The target is the EscE/YscE/SsaE family type III secretion system needle protein co-chaperone from Hyphomicrobium sp.

Target sequence: MMTTKPEEIDFLEIQSTLRADASGSARAALEQRLEEAGRLLKRKLDAGVAPAEFTALNAMRGATEAAKEIVVTAWKRMHSTAS

Starting minibinder: SSEEAARLVKEIAKLIRKKAKIEPILREIKDLVIEAAKLSLAVPFSEEDLKRAIKKFKKILKQLKS

Folding the sequences together gives this model.
């Protein structure tokens, strides 16, 4: 798989989805998916993991939280009416 | 700066993909997280929002490198 192809799919999928999402329903669904991912990571961390796994999984949990904020911010910038 | 955010997102994506090879749970969520992080590069964030995102990216990157 050539690395140049994934960037087109990555940006076109989520960026296009949010740009078309006037109601905010797709934004909310993406937030829910990211929150569910964070809960899955938290459950695995709470069940106990090796120390080497803990840092990576906890970093990813933080990344899901950051991603939620970014999705909301991006959606607002795409659908901002002049305030 | 937007250049700093781009560099951080690229490094984060690289490390997340590497960790996902050995952590199956990360494989299922990596694309969504990486794609969302890339939104900060594709959409014009305010200077304040971008600075906040960069701060979060630096913390995440530090943890992924450890």
């Amino acid at each position: 798989m050539m690395t140049t192809k994934p960037e087109e799919i990555d940006f076109l999928e989520i960026q296009s989805t949010l740009r078309a999402d006037a109601s905010g329903s797709a934004r909310a669904a993406l937030e829910q998916r990211l929150e569910e991912a964070g809960r899955l990571l938290k459950r695995k961390l709470d069940a106990g993991v090796a120390p080497a796994e803990f840092t990576a999984l906890n970093a990813m949990r933080g990344a899901t939280e950051a991603a939620k904020e970014i999705v909301v911010t991006a959606w607002k910038r795409m659908h901002s009416t002049a305030s | 700066s937007s250049e700093e955010a781009a560099r951080l997102v690229k490094e984060i994506a690289k490390l997340i993909r590497k960790k996902a090879k050995i952590e199956p749970i990360l494989r299922e969520i990596k694309d969504l997280v990486i794609e969302a992080a890339k939104l900060s590069l594709a959409v014009p964030f305010s200077e304040e929002d971008l600075k906040r995102a960069i701060k979060k990216f630096k913390k995440i990157l530090k943890q992924l490198k450890s």

All structures and binding effects here are model predictions, so experiments might show something different.

The first trial, L32W, is predicted to impair binding severely. Leu32, on the binder's second helix, lies against target Arg33 and Leu34. With tryptophan there, the binder cannot be placed reliably, so there are no new contacts to inspect. The indole may be too bulky for the site. The starting design remains the current lead.

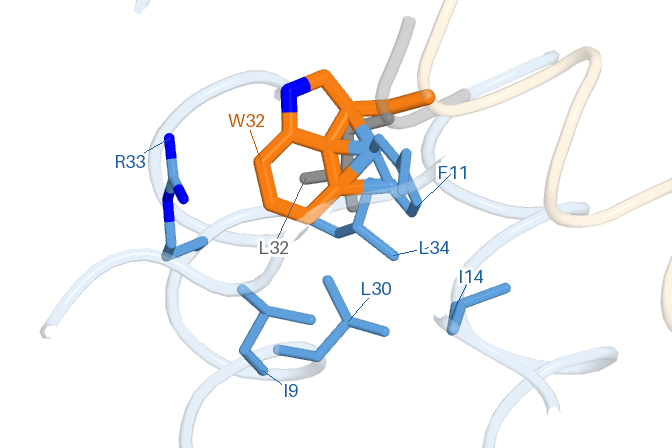
L32W beside target Leu30, Arg33 and Leu34, with the old side chain gray, the new one orange and target residues blue. Throughout, dashed lines are the polar contacts of just the one model drawn; the description keeps to bonds found in a majority of the models.

L39M, further along that helix, also underperforms badly in silico. Leu39 nestles among target Ile14, Gln15, Leu18, Val71 and Ala74, whereas the methionine variant has no dependable binding mode. Both side chains are hydrophobic and similar in size, which suggests that leucine's branched shape matters.

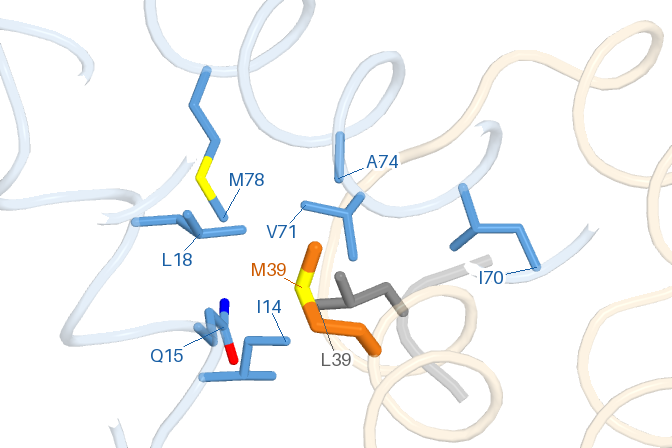
L39M among target Ile14, Gln15, Leu18, Val71 and Ala74.

With E35K, predicted affinity is much lower. Either side chain at this second-helix position touches target Ile14, and the only contact lost is between binder Ile25 and target Leu41. That hardly explains so large a drop, although the charge reversal may contribute.

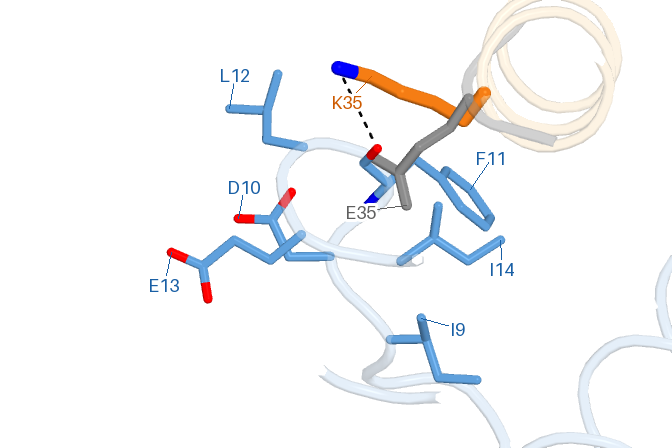
E35K alongside the target stretch from Ile9 to Ile14.

K38Y is expected to help. On the second helix, Lys38 rests against target Phe11, while tyrosine meets Leu12 instead, plausibly offering a broader nonpolar face. Nearby, binder Leu39 and Ser40 gain contact with target Ile70, and Leu39 lets go of Leu18 and Val71, so repacking may share in the effect. This variant becomes the current lead.

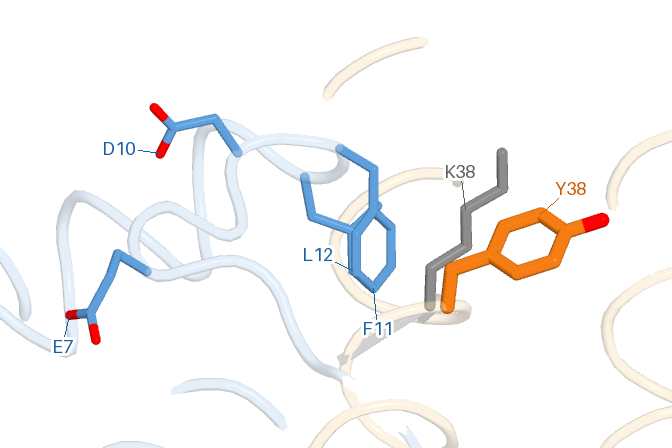
K38Y near target Phe11 and Leu12.

The modelled interface improves with D49E, on the third helix. In the current lead, Asp49 touches target Thr73 but lacks the salt bridge to Arg77 seen in the starting model. Glutamate keeps the Thr73 contact and restores that bridge, probably because its extra methylene gives better reach. D49E is carried forward with K38Y.

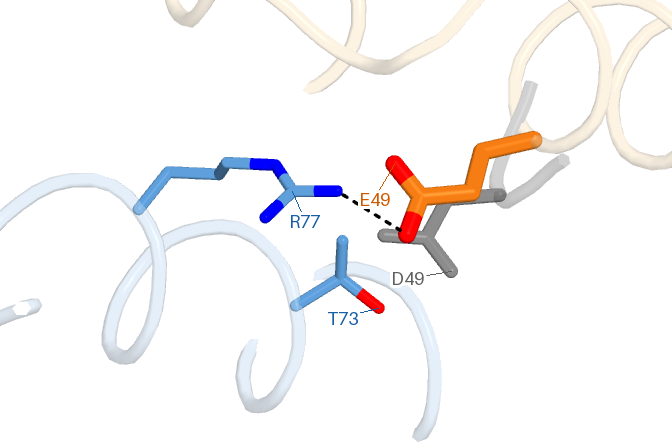
D49E with target Thr73 and Arg77.

I25W is expected to hurt. Early in the second helix, Ile25 sits against target Leu40, Leu41 and Lys44. Tryptophan keeps these partners and adds Leu57, but binder Ile16 loses target Met60. The larger ring may gain local contact at the expense of neighbouring packing, and isoleucine stays.

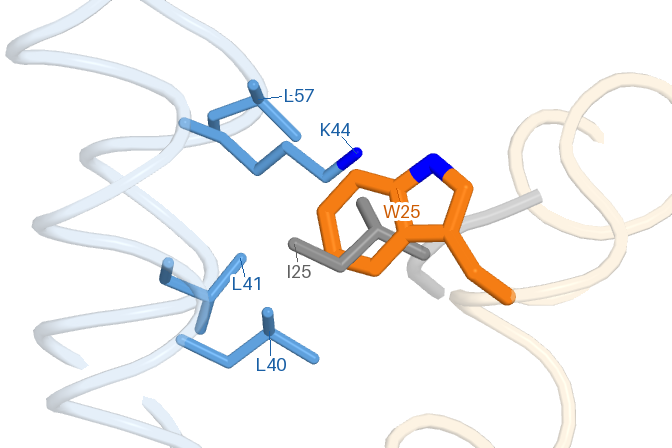
I25W among target Leu40, Leu41, Lys44 and Leu57.

Predicted affinity is far lower with L39E. Leu39 now contacts target Ile14, Gln15, Ile70 and Ala74, and the glutamate variant yields no trustworthy complex. A likely reason is the cost of stripping water from a carboxylate in such a nonpolar pocket.

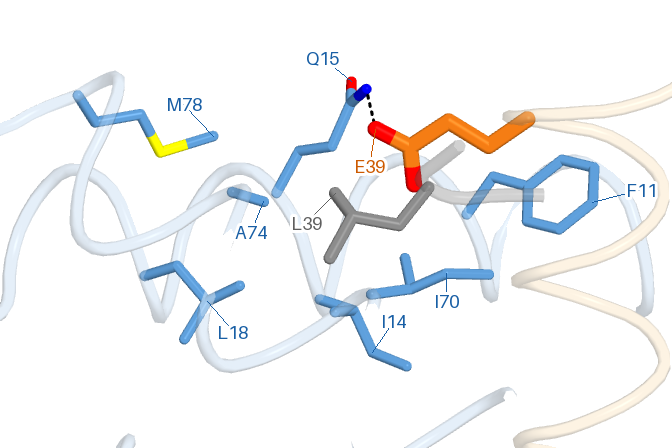
L39E with target Ile14, Gln15, Ile70 and Ala74.

F45W, in the loop between the binder's second and third helices, underperforms in silico. Phenylalanine covers target Ile70, Thr73 and Ala74, but tryptophan retains only Thr73. The bigger ring apparently cannot settle on the same patch, and a new contact between binder Pro44 and target Arg77 does not compensate.

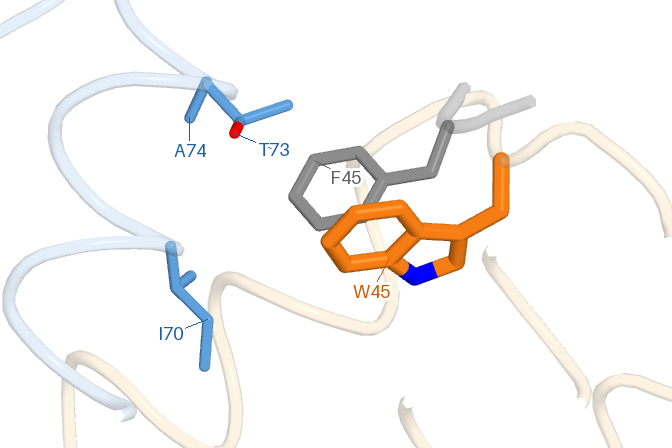
F45W beside target Ile70, Thr73 and Ala74.

The modelled interface deteriorates with E49S. Serine only grazes target Thr73 and cannot reproduce glutamate's salt bridge to Arg77, although that arginine gains a hydrogen bond to the backbone of binder Pro44. Together with D49E, this suggests that both length and negative charge count here. The current lead keeps Glu49.

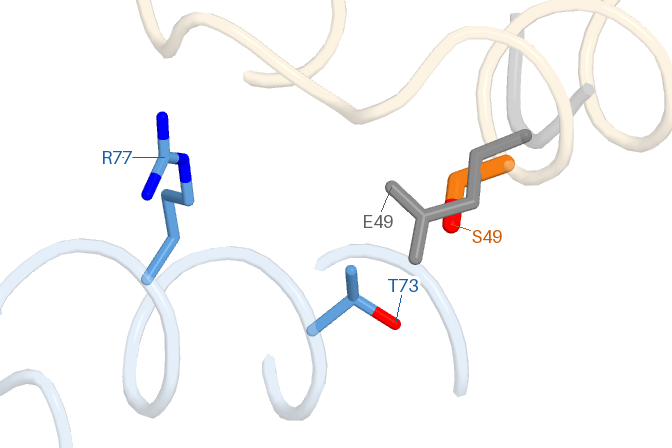
E49S with target Thr73 and Arg77.

V43E is predicted to impair binding. This loop valine leans on target Ala74 and Arg77. Glutamate makes a hydrogen bond to target Gln15, forms a salt bridge with Arg19 and touches Ala74 and Met78. Those contacts look attractive and do not explain the result. Perhaps desolvating the charge and leaving Arg77 cost more than they return.

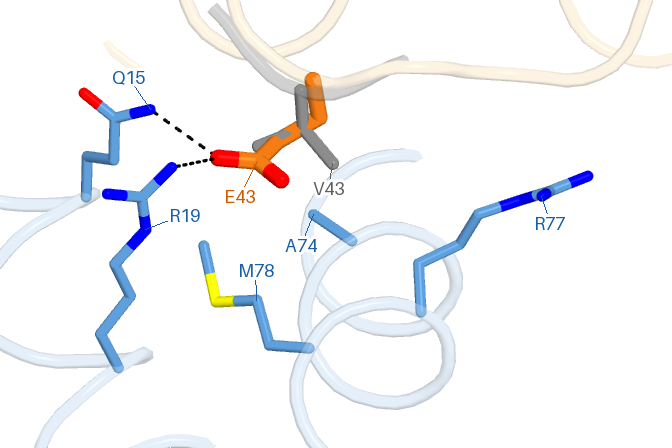
V43E among target Gln15, Arg19, Ala74, Arg77 and Met78.

L39F is expected to hurt a great deal. Leucine's fit against target Ile14, Gln15, Ile70 and Ala74 gives way to a complex too uncertain to interpret. As with methionine, hydrophobicity alone seems insufficient, and a rigid, flat ring may not match the pocket.

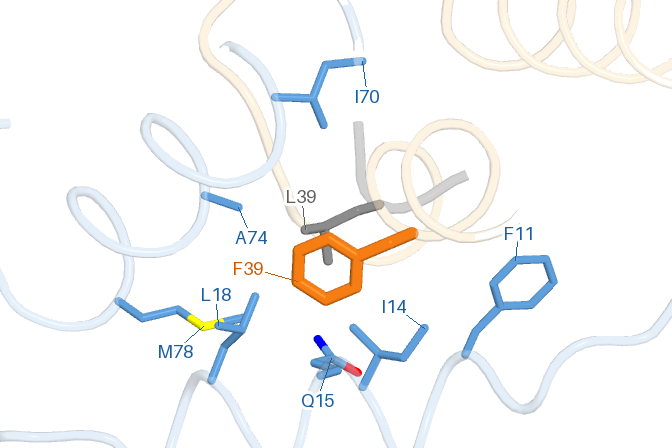
L39F with target Ile14, Gln15, Ile70 and Ala74.

E23Y outperforms the current lead in silico. Glu23, in the loop between the binder's first two helices, puts its negative charge close to target Glu53. Tyrosine still touches Glu53 and extends to Ala56 and Leu57, while binder Ile25 also picks up Leu57. Relief of repulsion and added packing probably both contribute, though this trial cannot separate them. E23Y joins K38Y and D49E.

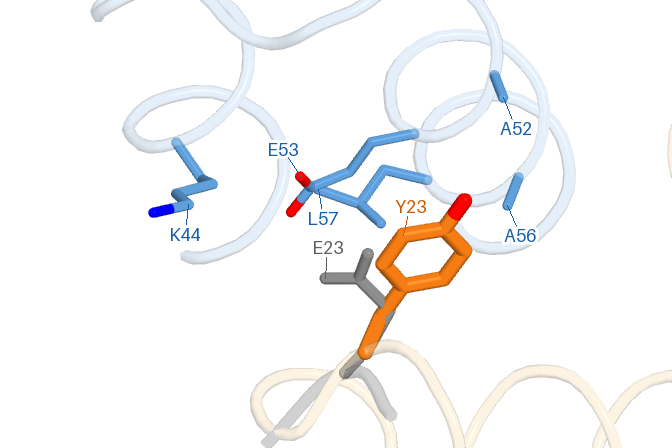
E23Y near target Glu53, Ala56 and Leu57.

Predicted affinity is about the same with K56H, on the third helix. Both residues lie against target Ala66, and lysine's salt bridge to Glu69 becomes a hydrogen bond. Elsewhere, binder Val43 and Glu49 gain packing against target Met78 and Arg77 respectively, while binder Leu39 loses target Ile70. These shifts may cancel out, and the substitution is not kept.

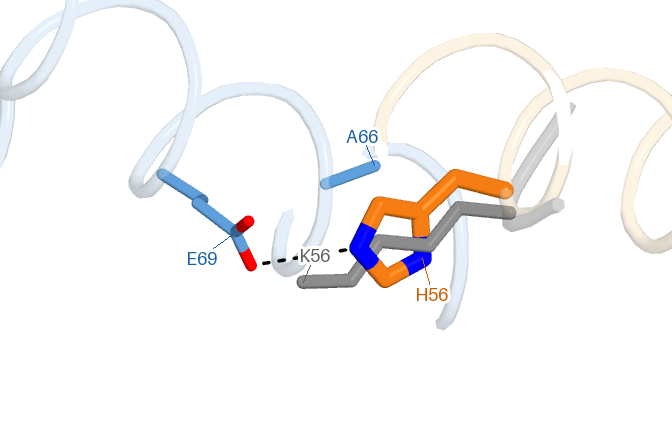
K56H with target Ala66 and Glu69.

F57M leaves predicted binding essentially unchanged. Phe57, also on the third helix, presses against target Ile70, which methionine merely brushes. That particular contact therefore seems to contribute little. The current lead retains phenylalanine.

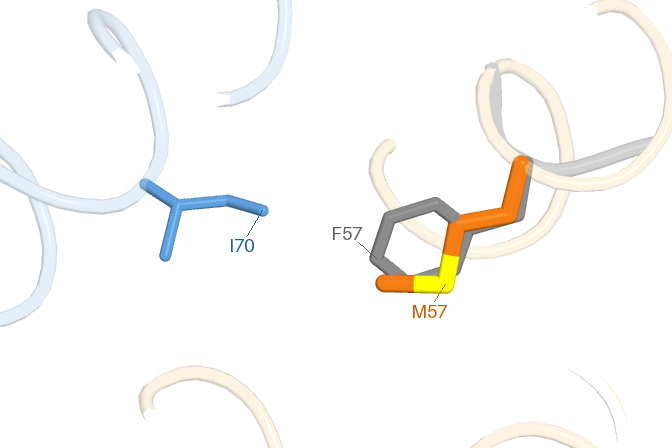
F57M beside target Ile70.

With L26R, the modelled interface deteriorates. Leu26 on the second helix meets target Leu57 and Met60, whereas arginine finds no consistent partner. Binder Ile25 trades target Leu40 and Lys44 for Met60, and binder Ile29 loses target Leu41. A long, charged side chain appears to unsettle this hydrophobic cluster.

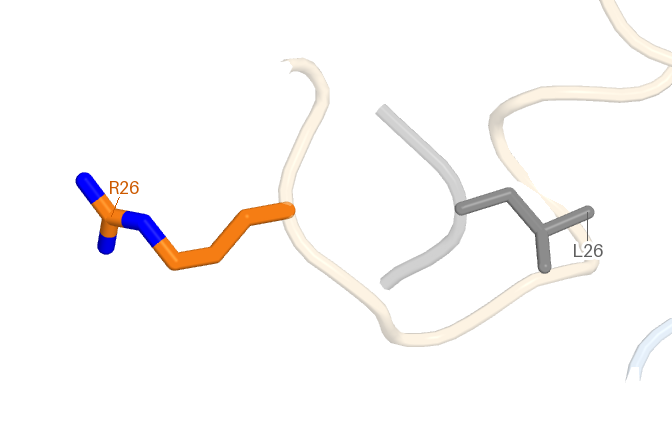
L26R, with the previous binder superimposed on the new pose and no target residue near enough to draw.

I29H performs on a par with the current lead in silico. Ile29, on the second helix, contacts target Ala37, Leu41 and Met60, but histidine keeps only Ala37. The contacts do not explain why this loss is tolerated. The substitution is not adopted.

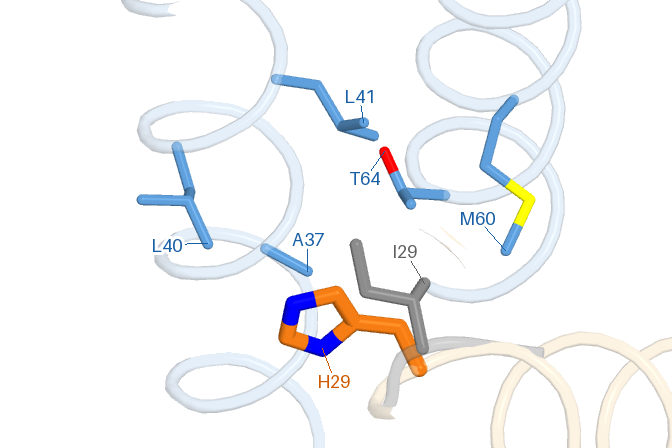
I29H among target Ala37, Leu41 and Met60.

L39N is predicted to impair binding sharply. Asparagine gives up leucine's packing with target Ile14, Gln15, Ile70 and Ala74 for a hydrogen bond to the Phe11 backbone. Its neighbours change partners too: binder Glu35 moves from target Ile14 to Phe11, binder Ala37 replaces Ala36 against target Ala67, and binder Leu41 reaches target Ile70. This looks like a helix shifting after losing its hydrophobic anchor.

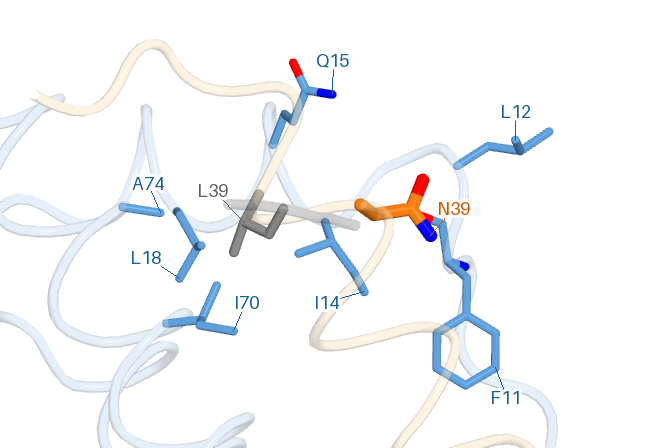
L39N with target Phe11, Ile14, Gln15, Ile70 and Ala74.

The best design overall is E23Y+K38Y+D49E, which far outperforms the starting binder in silico and has a confidently modelled interface.

Final sequence: SSEEAARLVKEIAKLIRKKAKIYPILREIKDLVIEAAYLSLAVPFSEEELKRAIKKFKKILKQLKS

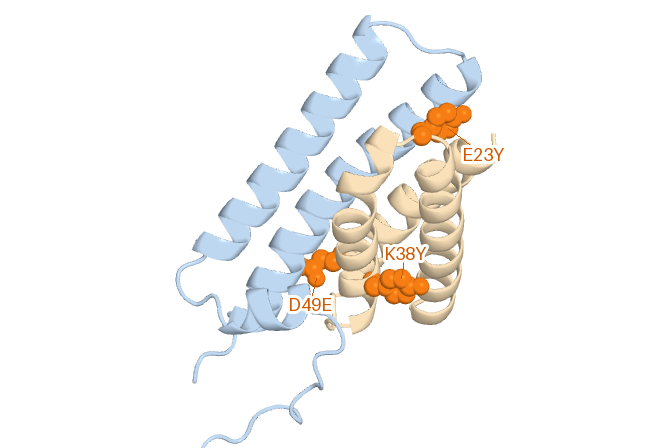
The final complex, with the target pale blue, the binder pale orange and the side chains of E23Y+K38Y+D49E as orange spheres.

For this target, the predictions favor a closely fitted hydrophobic face on the binder's second helix. Leucine is strongly preferred at position 39, where methionine, phenylalanine, glutamate and asparagine all bring large predicted losses. Ile25, Leu26 and Leu32 continue that face, and Val43 and Phe45 add nonpolar packing from the following loop.

Around this core, the models favor tyrosine at binder position 38 against target Leu12, tyrosine at position 23 in place of an acid beside target Glu53, and glutamate at position 49 to reach target Arg77. Binder positions 29, 56 and 57 look more forgiving, though each is tested with only one substitution.

The predictions argue against tryptophan at binder positions 25, 32 and 45, arginine at 26, glutamate at 43 and lysine in place of Glu35. They also suggest checking the neighbours of every substitution, since a side chain can gain contacts while the modelled interface as a whole deteriorates.